The target is a bacterial virulence factor domain-containing protein.

Target sequence: MAEYKILYWKDIPAQIKVFEGRRPISYPLPTIFQEEIDRIAMEQGILDSNKYLEYWHWTERAERNGTAAEVINALVKEFEEKFPNL

Starting minibinder: QNEEEEEVKRASELIISLLKENRDMEEAIEEAQKIREKLSDSQMRIVMRNIAEWFRRNRGGIGKKEQVLIILIFNILLDDDEEIAEFLRELQ

Backbone model:
Amino acid sequence: MAEYKILYWKDIPAQIKVFEGRRPISYPLPTIFQEEIDRIAMEQGILDSNKYLEYWHWTERAERNGTAAEVINALVKEFEEKFPNL
Amino acid sequence: QNEEEEEVKRASELIISLLKENRDMEEAIEEAQKIREKLSDSQMRIVMRNIAEWFRRNRGGIGKKEQVLIILIFNILLDDDEEIAEFLRELQ
Repeated sequence: MAEYKILYWKDIPAQIKVFEGRRPISYPLPTIFQEEIDRIAMEQGILDSNKYLEYWHWTERAERNGTAAEVINALVKEFEEKFPNL
Repeated sequence: QNEEEEEVKRASELIISLLKENRDMEEAIEEAQKIREKLSDSQMRIVMRNIAEWFRRNRGGIGKKEQVLIILIFNILLDDDEEIAEFLRELQ
């Protein structure tokens, strides 16, 4: 059983943090997700405003069965399925 | 003792250089992860303070790509959401 949380910019995921041991494991999603954040922010004119920084948020901690690696792999696959055009 | 202070200084300078050079985001993320593995929590807080201080002094020269990278790096280096939020507010 591992706890985890997700870093989002608006509705786009960017990073997974998993709490299995003393230190959490921070796992950035594939860089295409961060590039998508940059693209959307530029398209919407957000990059030059305080809103850009306010849109970054962590979810509440959740739990999932498995090791840290198993949880990370499952989450990445789920995000890739949710954003198939990336 | 001097080695610990030197590690903090080296880590701060390395991360700042990654931000200044418009390096590949993936490479910069990997370097941040290596630094996180080497340093203690107290050392990391000093590194984060140094980076935030540098960012405030250089805000006008920092592009939009670097801002995303800074957010991702802060979240790699710090474990505590409240500390991350505090640093982000200081960047405004």

All structures and binding effects here are model predictions, not experimental findings.

Round 1. Binder R36 hydrogen-bonds through its backbone to target R23, bringing two positive charges close together. Would R36->D be a step backward in predicted binding?

Result: No, more like standing still. D36 keeps the backbone bond and forms a salt bridge with R23, while binder N75 loses a backbone bond to target S26. Charge pairing may be worth little here. The start remains the running best.

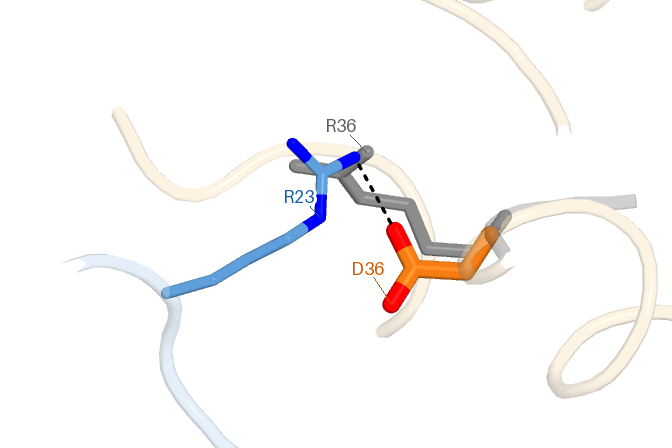
R36->D beside target R23, with the old side chain gray, the new one orange and target residues blue. Dashes in these pictures mark polar contacts in a single prediction; the text goes by what most predictions agree on, which may be fewer bonds.

Round 2. Binder I29, in helix 2, rests against target P28. Does I29->V sacrifice binding strength?

Result: No, predicted strength is about the same. Valine still reaches P28, so isoleucine's extra carbon seems dispensable. The swap is not kept.

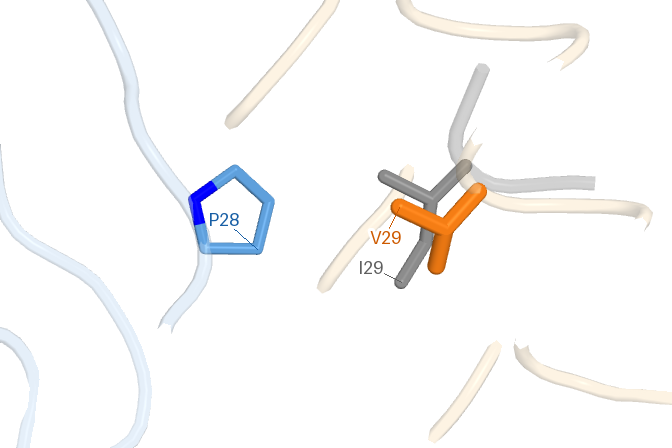
I29->V with target P28.

Round 3. Binder D79 sits in a loop, touching target P24. Is binding gained or reduced with D79->W?

Result: Reduced, in the prediction. The model cannot place this variant with confidence, so its contacts offer no explanation. A bulky ring may simply be a poor substitute for a small acid near the target's basic residues. D79 stays.

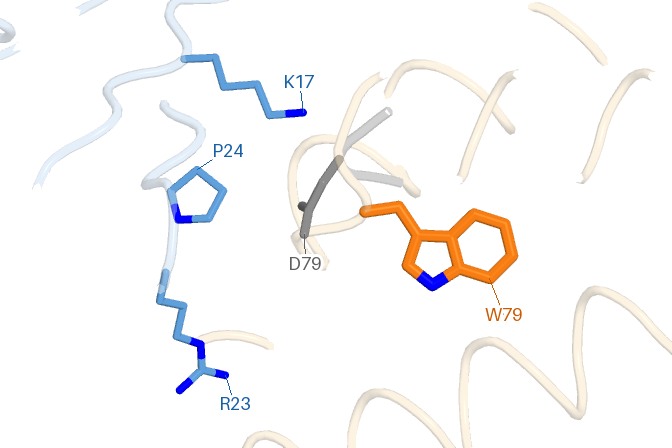
D79->W with target K17, R23 and P24.

Round 4. In helix 4, binder K64 lies against target L47 and forms a salt bridge with D48. Is K64->L predicted to strengthen or weaken binding?

Result: Predicted to strengthen it. Leucine gives up the salt bridge and settles against target A41 and Y52, while binder R36 gains a hydrogen bond to the target's P24 backbone. Covering that greasy patch probably pays more than the charge pair did. This becomes the running best.

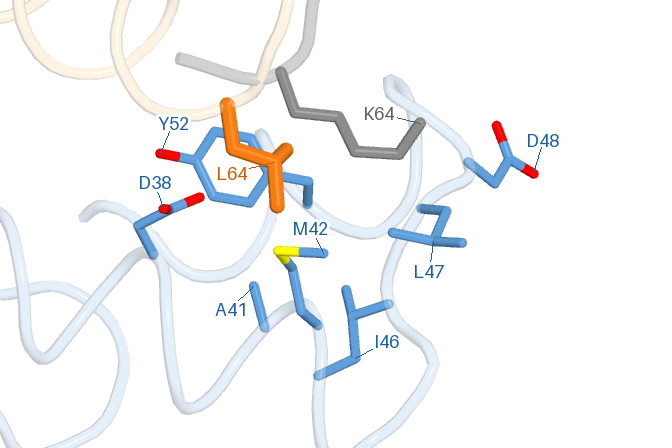
K64->L with target A41, L47, D48 and Y52.

Round 5. Binder L72, also in helix 4, touches target Q15 and Q34 and makes a backbone hydrogen bond to Q15. Would ordering L72->N give me a better binder than I have now?

Result: No, a worse one is predicted. No reliable bound arrangement emerges, which leaves the cause uncertain. Asparagine may be too polar to replace leucine's packing, even beside glutamines. L72 stays.

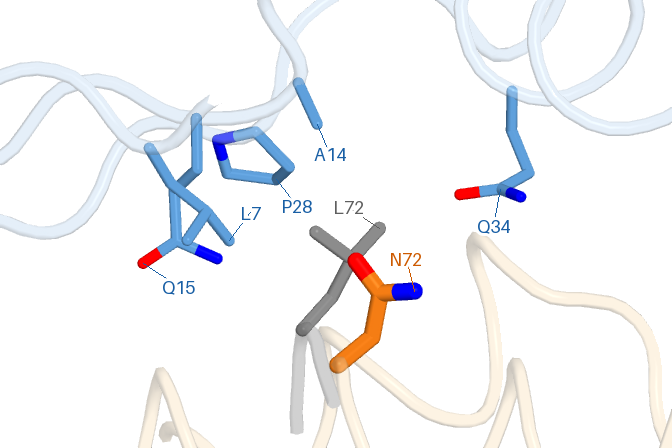
L72->N with target Q15, P28 and Q34.

Round 6. Binder M25 contacts target T31 and Q34, and binder I71 contacts L53 and W56. Does a variant with both M25->A and I71->V bind more tightly than the running best?

Result: Yes, it is predicted to bind more tightly. A25 only grazes Q34, and V71 keeps W56 but not L53. Smaller side chains might let the helices seat more comfortably, though the contacts don't explain the gain and neither swap can be credited alone. Both carry forward.

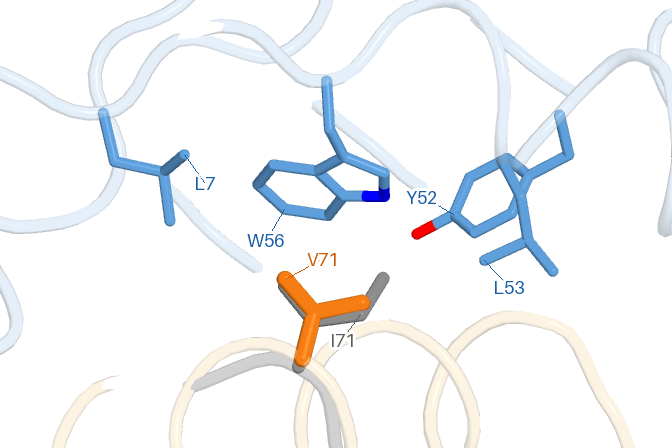
I71->V with target L53 and W56.

Round 7. Binder L64 and Q67 both lean on target Y52. Would L64->R together with Q67->F be a step backward?

Result: Yes, modelled binding worsens. R64 touches target L47 and Y52, and F67 touches Y52 and L53. Elsewhere, binder R59 loses its hydrogen bond to target S49, and binder L91 loses L53. Returning a positive charge to position 64 is a plausible cost, but this round cannot separate the swaps. Neither is kept.

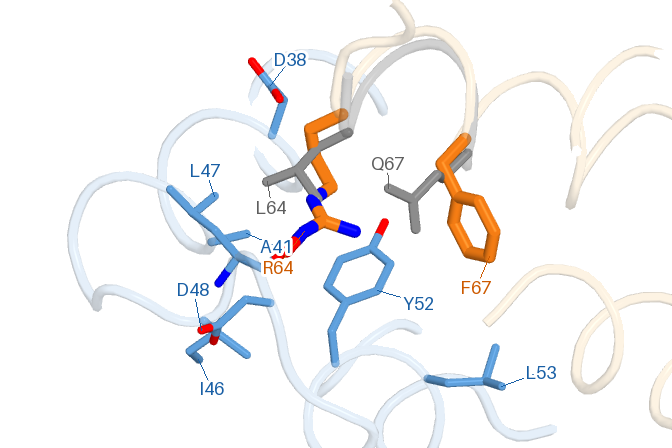
L64->R and Q67->F with target L47, Y52 and L53.

Round 8. Binder Q33, in helix 2, just brushes target S26 and P28. Does Q33->N sacrifice binding strength?

Result: Yes, predicted strength drops. The shorter N33 only skims S26. Binder R36 loses its bond to the target's P24 backbone, although binder D79 gains a salt bridge with target K17. Such light contacts explain little, but a side chain that is both short and polar may suit this helix poorly. Q33 stays.

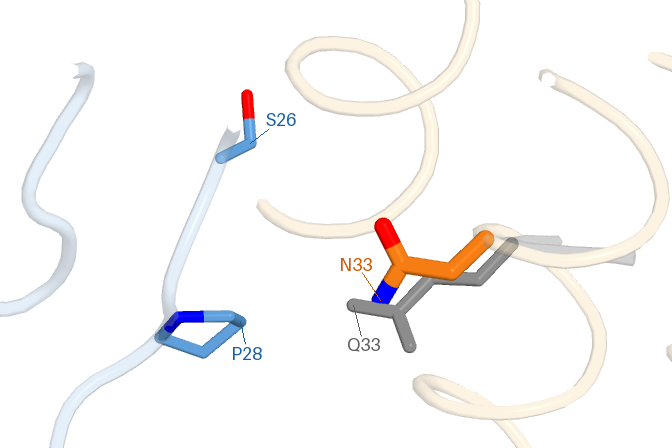
Q33->N with target S26 and P28.

Round 9. Binder V68, in helix 4, is surrounded by target Q34, I37, Y52 and W56. Is binding gained or reduced with V68->Q?

Result: Gained, according to the model. Glutamine lets go of Y52 but still packs against the other three, and it hydrogen-bonds to the Q34 backbone. Among other shifts, binder L78 gains a backbone bond to target K17. A polar group probably works in this greasy setting because it finds a partner. Q68 joins the running best.

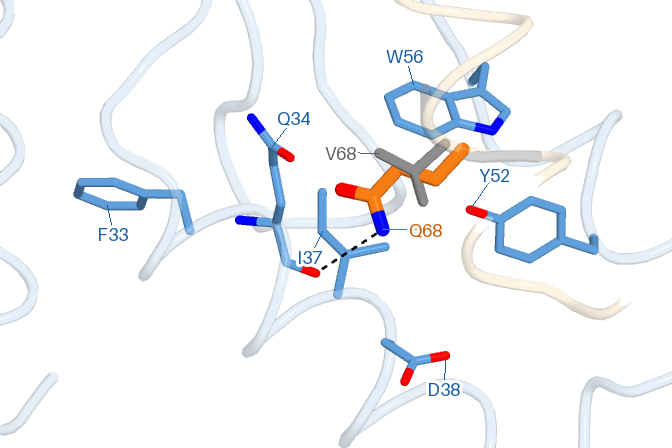
V68->Q with target Q34, I37, Y52 and W56.

Round 10. Binder V71 sits against the ring of target W56. Is V71->M predicted to strengthen or weaken binding?

Result: Predicted to weaken it, by a lot. Methionine still touches W56, so the contacts alone don't account for the drop. The likeliest reading is that a long side chain crowds a space suited to a compact one. V71 stays.

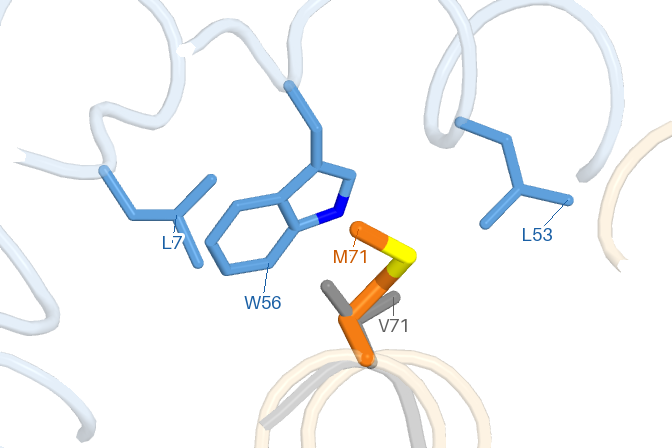
V71->M with target L7, L53 and W56.

Round 11. Binder S42, in helix 3, has no consistent contact with the target. Would ordering S42->K give me a better binder?

Result: No, an equivalent one is predicted. Lysine finds no lasting partner either, presumably because the position lies outside the interface. The running best is unchanged.

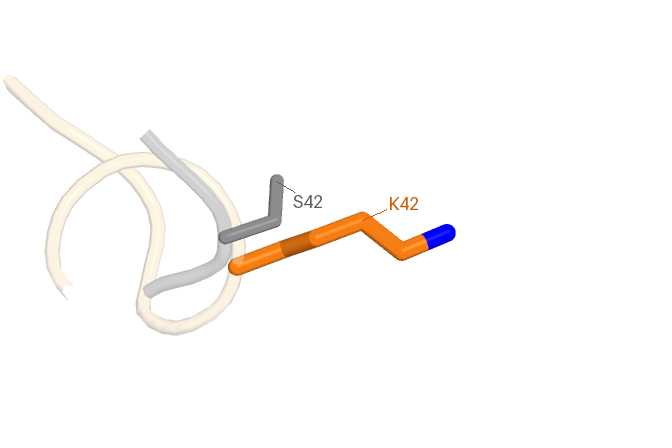
S42->K, with no target residue close enough to draw.

Round 12. In the running best, binder Q33 now hydrogen-bonds to the backbone of target S26. Does the Q33->L variant bind more tightly?

Result: No, computed binding is essentially unchanged. Leucine cannot make that bond and hardly reaches S26, so the bond looks optional. Leucine and glutamine both favor helices more than asparagine does, which could explain why asparagine fared worse. Q33 stays.

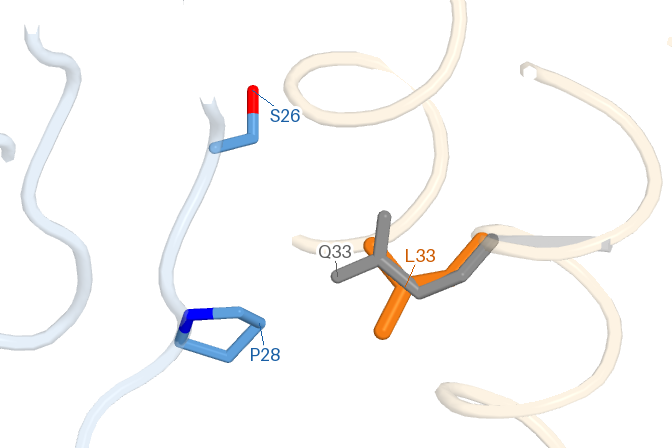
Q33->L with target S26 and P28.

Round 13. Binder I76, in helix 4, presses on target S26 and P28. Would I76->A be a step backward?

Result: No, a predicted step forward. Alanine makes only glancing contact with target Q15 and S26, but binder A25 now meets P28, and binder I29 and Q33 pack against S26. Removing bulk seems to let helix 2 close in, at the cost of binder N75's backbone bond to S26. A76 carries forward.

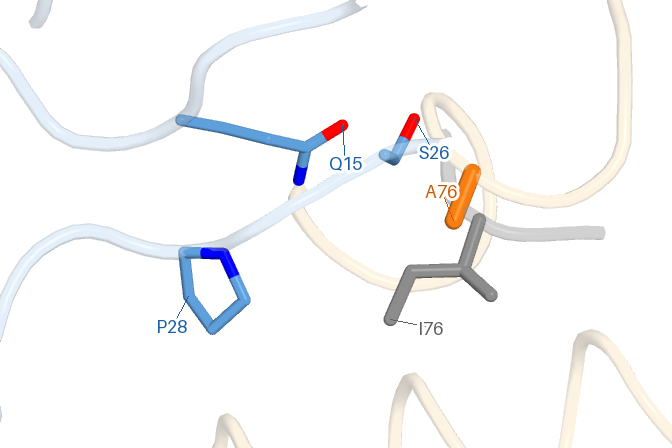
I76->A with target Q15, S26 and P28.

Round 14. Binder Q67 rests on target Y52. Does Q67->F, this time with L64 left in place, sacrifice binding strength?

Result: No, predicted strength improves. The ring spreads across target S49, Y52 and L53, and binder L88 also reaches L53, though binder L64 loses target A41. Broader hydrophobic coverage is the likely benefit. That casts suspicion on R64 in round 7, although the binder has also changed since then. F67 enters the running best.

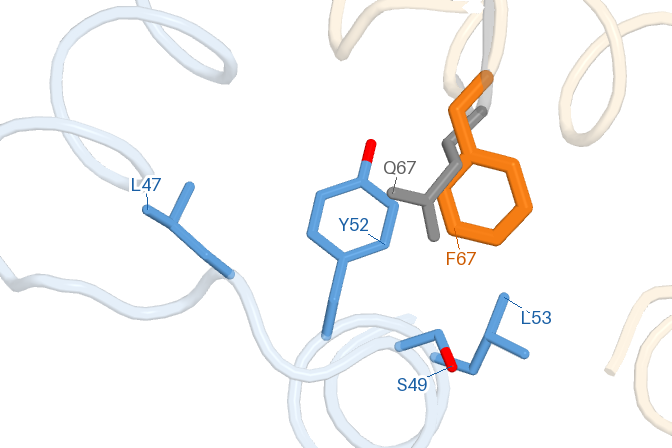
Q67->F with target S49, Y52 and L53.

Round 15. Binder I29 now touches target S26 as well as P28. Is binding gained or reduced with I29->V in this setting?

Result: Neither; the prediction hardly moves. Valine holds both contacts, again suggesting that the extra carbon adds little. I29 stays.

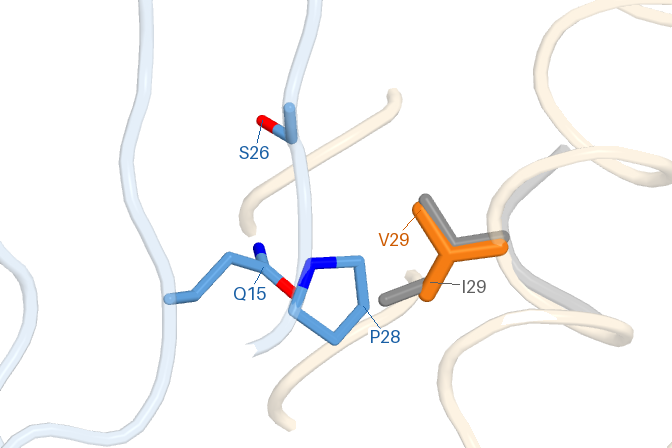
I29->V with target Q15, S26 and P28.

Round 16. The same binder isoleucine offers target S26 and P28 a purely hydrocarbon surface. Is I29->T predicted to strengthen or weaken binding?

Result: Neither; predicted binding stays about the same. Threonine keeps both contacts while others reshuffle. Isoleucine, valine and threonine all branch next to the backbone, so shape may matter more here than polarity. The swap is not kept.

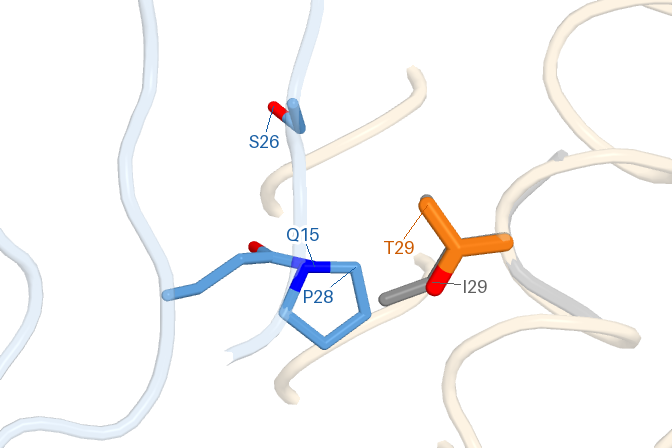
I29->T with target Q15, S26 and P28.

Round 17. Binder D79 now forms salt bridges with target K5 and R61, makes a backbone bond to K5, and touches F19 and P24. Binder D81, in helix 5, pairs with target K5 and lies against W58. Would ordering D79->E plus D81->E give me a better binder?

Result: No, the model rates it about equal. E81 keeps both partners, while E79 retains only P24. Binder A76 gains a backbone bond to target K17, and binder R36 loses its bonds to target R23 and P24. The contacts don't explain why these losses cost so little. Both aspartates stay.

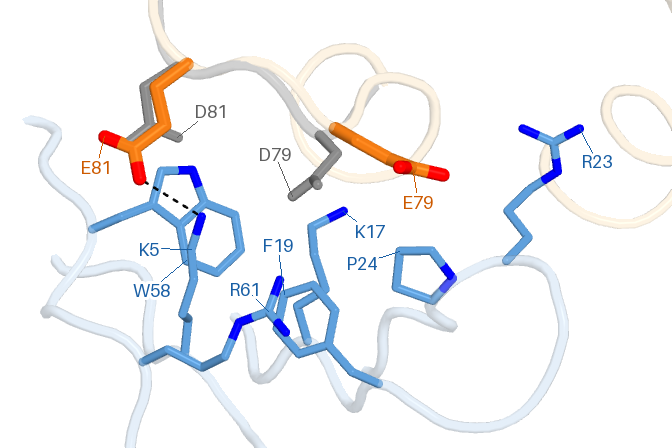
D79->E and D81->E with target K5, P24, W58 and R61.

The best design overall comes from round 14. It carries M25->A, K64->L, Q67->F, V68->Q, I71->V and I76->A, has a confidently modelled interface, and is predicted to bind far better than the start.

Final sequence: QNEEEEEVKRASELIISLLKENRDAEEAIEEAQKIREKLSDSQMRIVMRNIAEWFRRNRGGIGLKEFQLIVLIFNALLDDDEEIAEFLRELQ

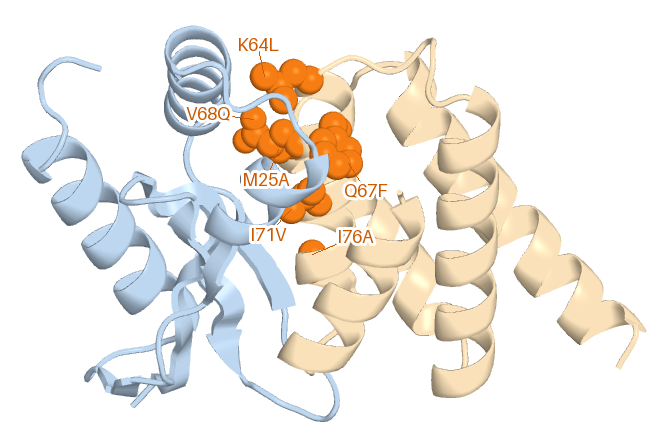
The whole final complex, with the target pale blue, the binder pale orange and side chains that differ from the start as orange spheres.

So what does this target want? The predictions favor a binder whose helix 4 carries the interface. Around target Y52 and L53, they prefer leucine over a positive charge at binder position 64, and an aromatic ring at 67. At 68 they favor glutamine, which packs against target I37 and W56 while hydrogen-bonding to the Q34 backbone and to D38. Against target W56, they favor a compact valine at binder 71, with leucine beside it at 72. A small alanine at 76 appears to leave room for helix 2 to meet target S26 and P28.

Around this core, binder D79 and D81 face target K5, and the models tolerate glutamate at both. Binder positions 29, 36 and 42 accept the alternatives tried, and 33 takes glutamine or leucine. Alanine at 25 is supported only alongside V71. The predictions argue against asparagine at 33, against asparagine at 72 and tryptophan at 79 (both with uncertain structures), and most strongly against methionine at 71.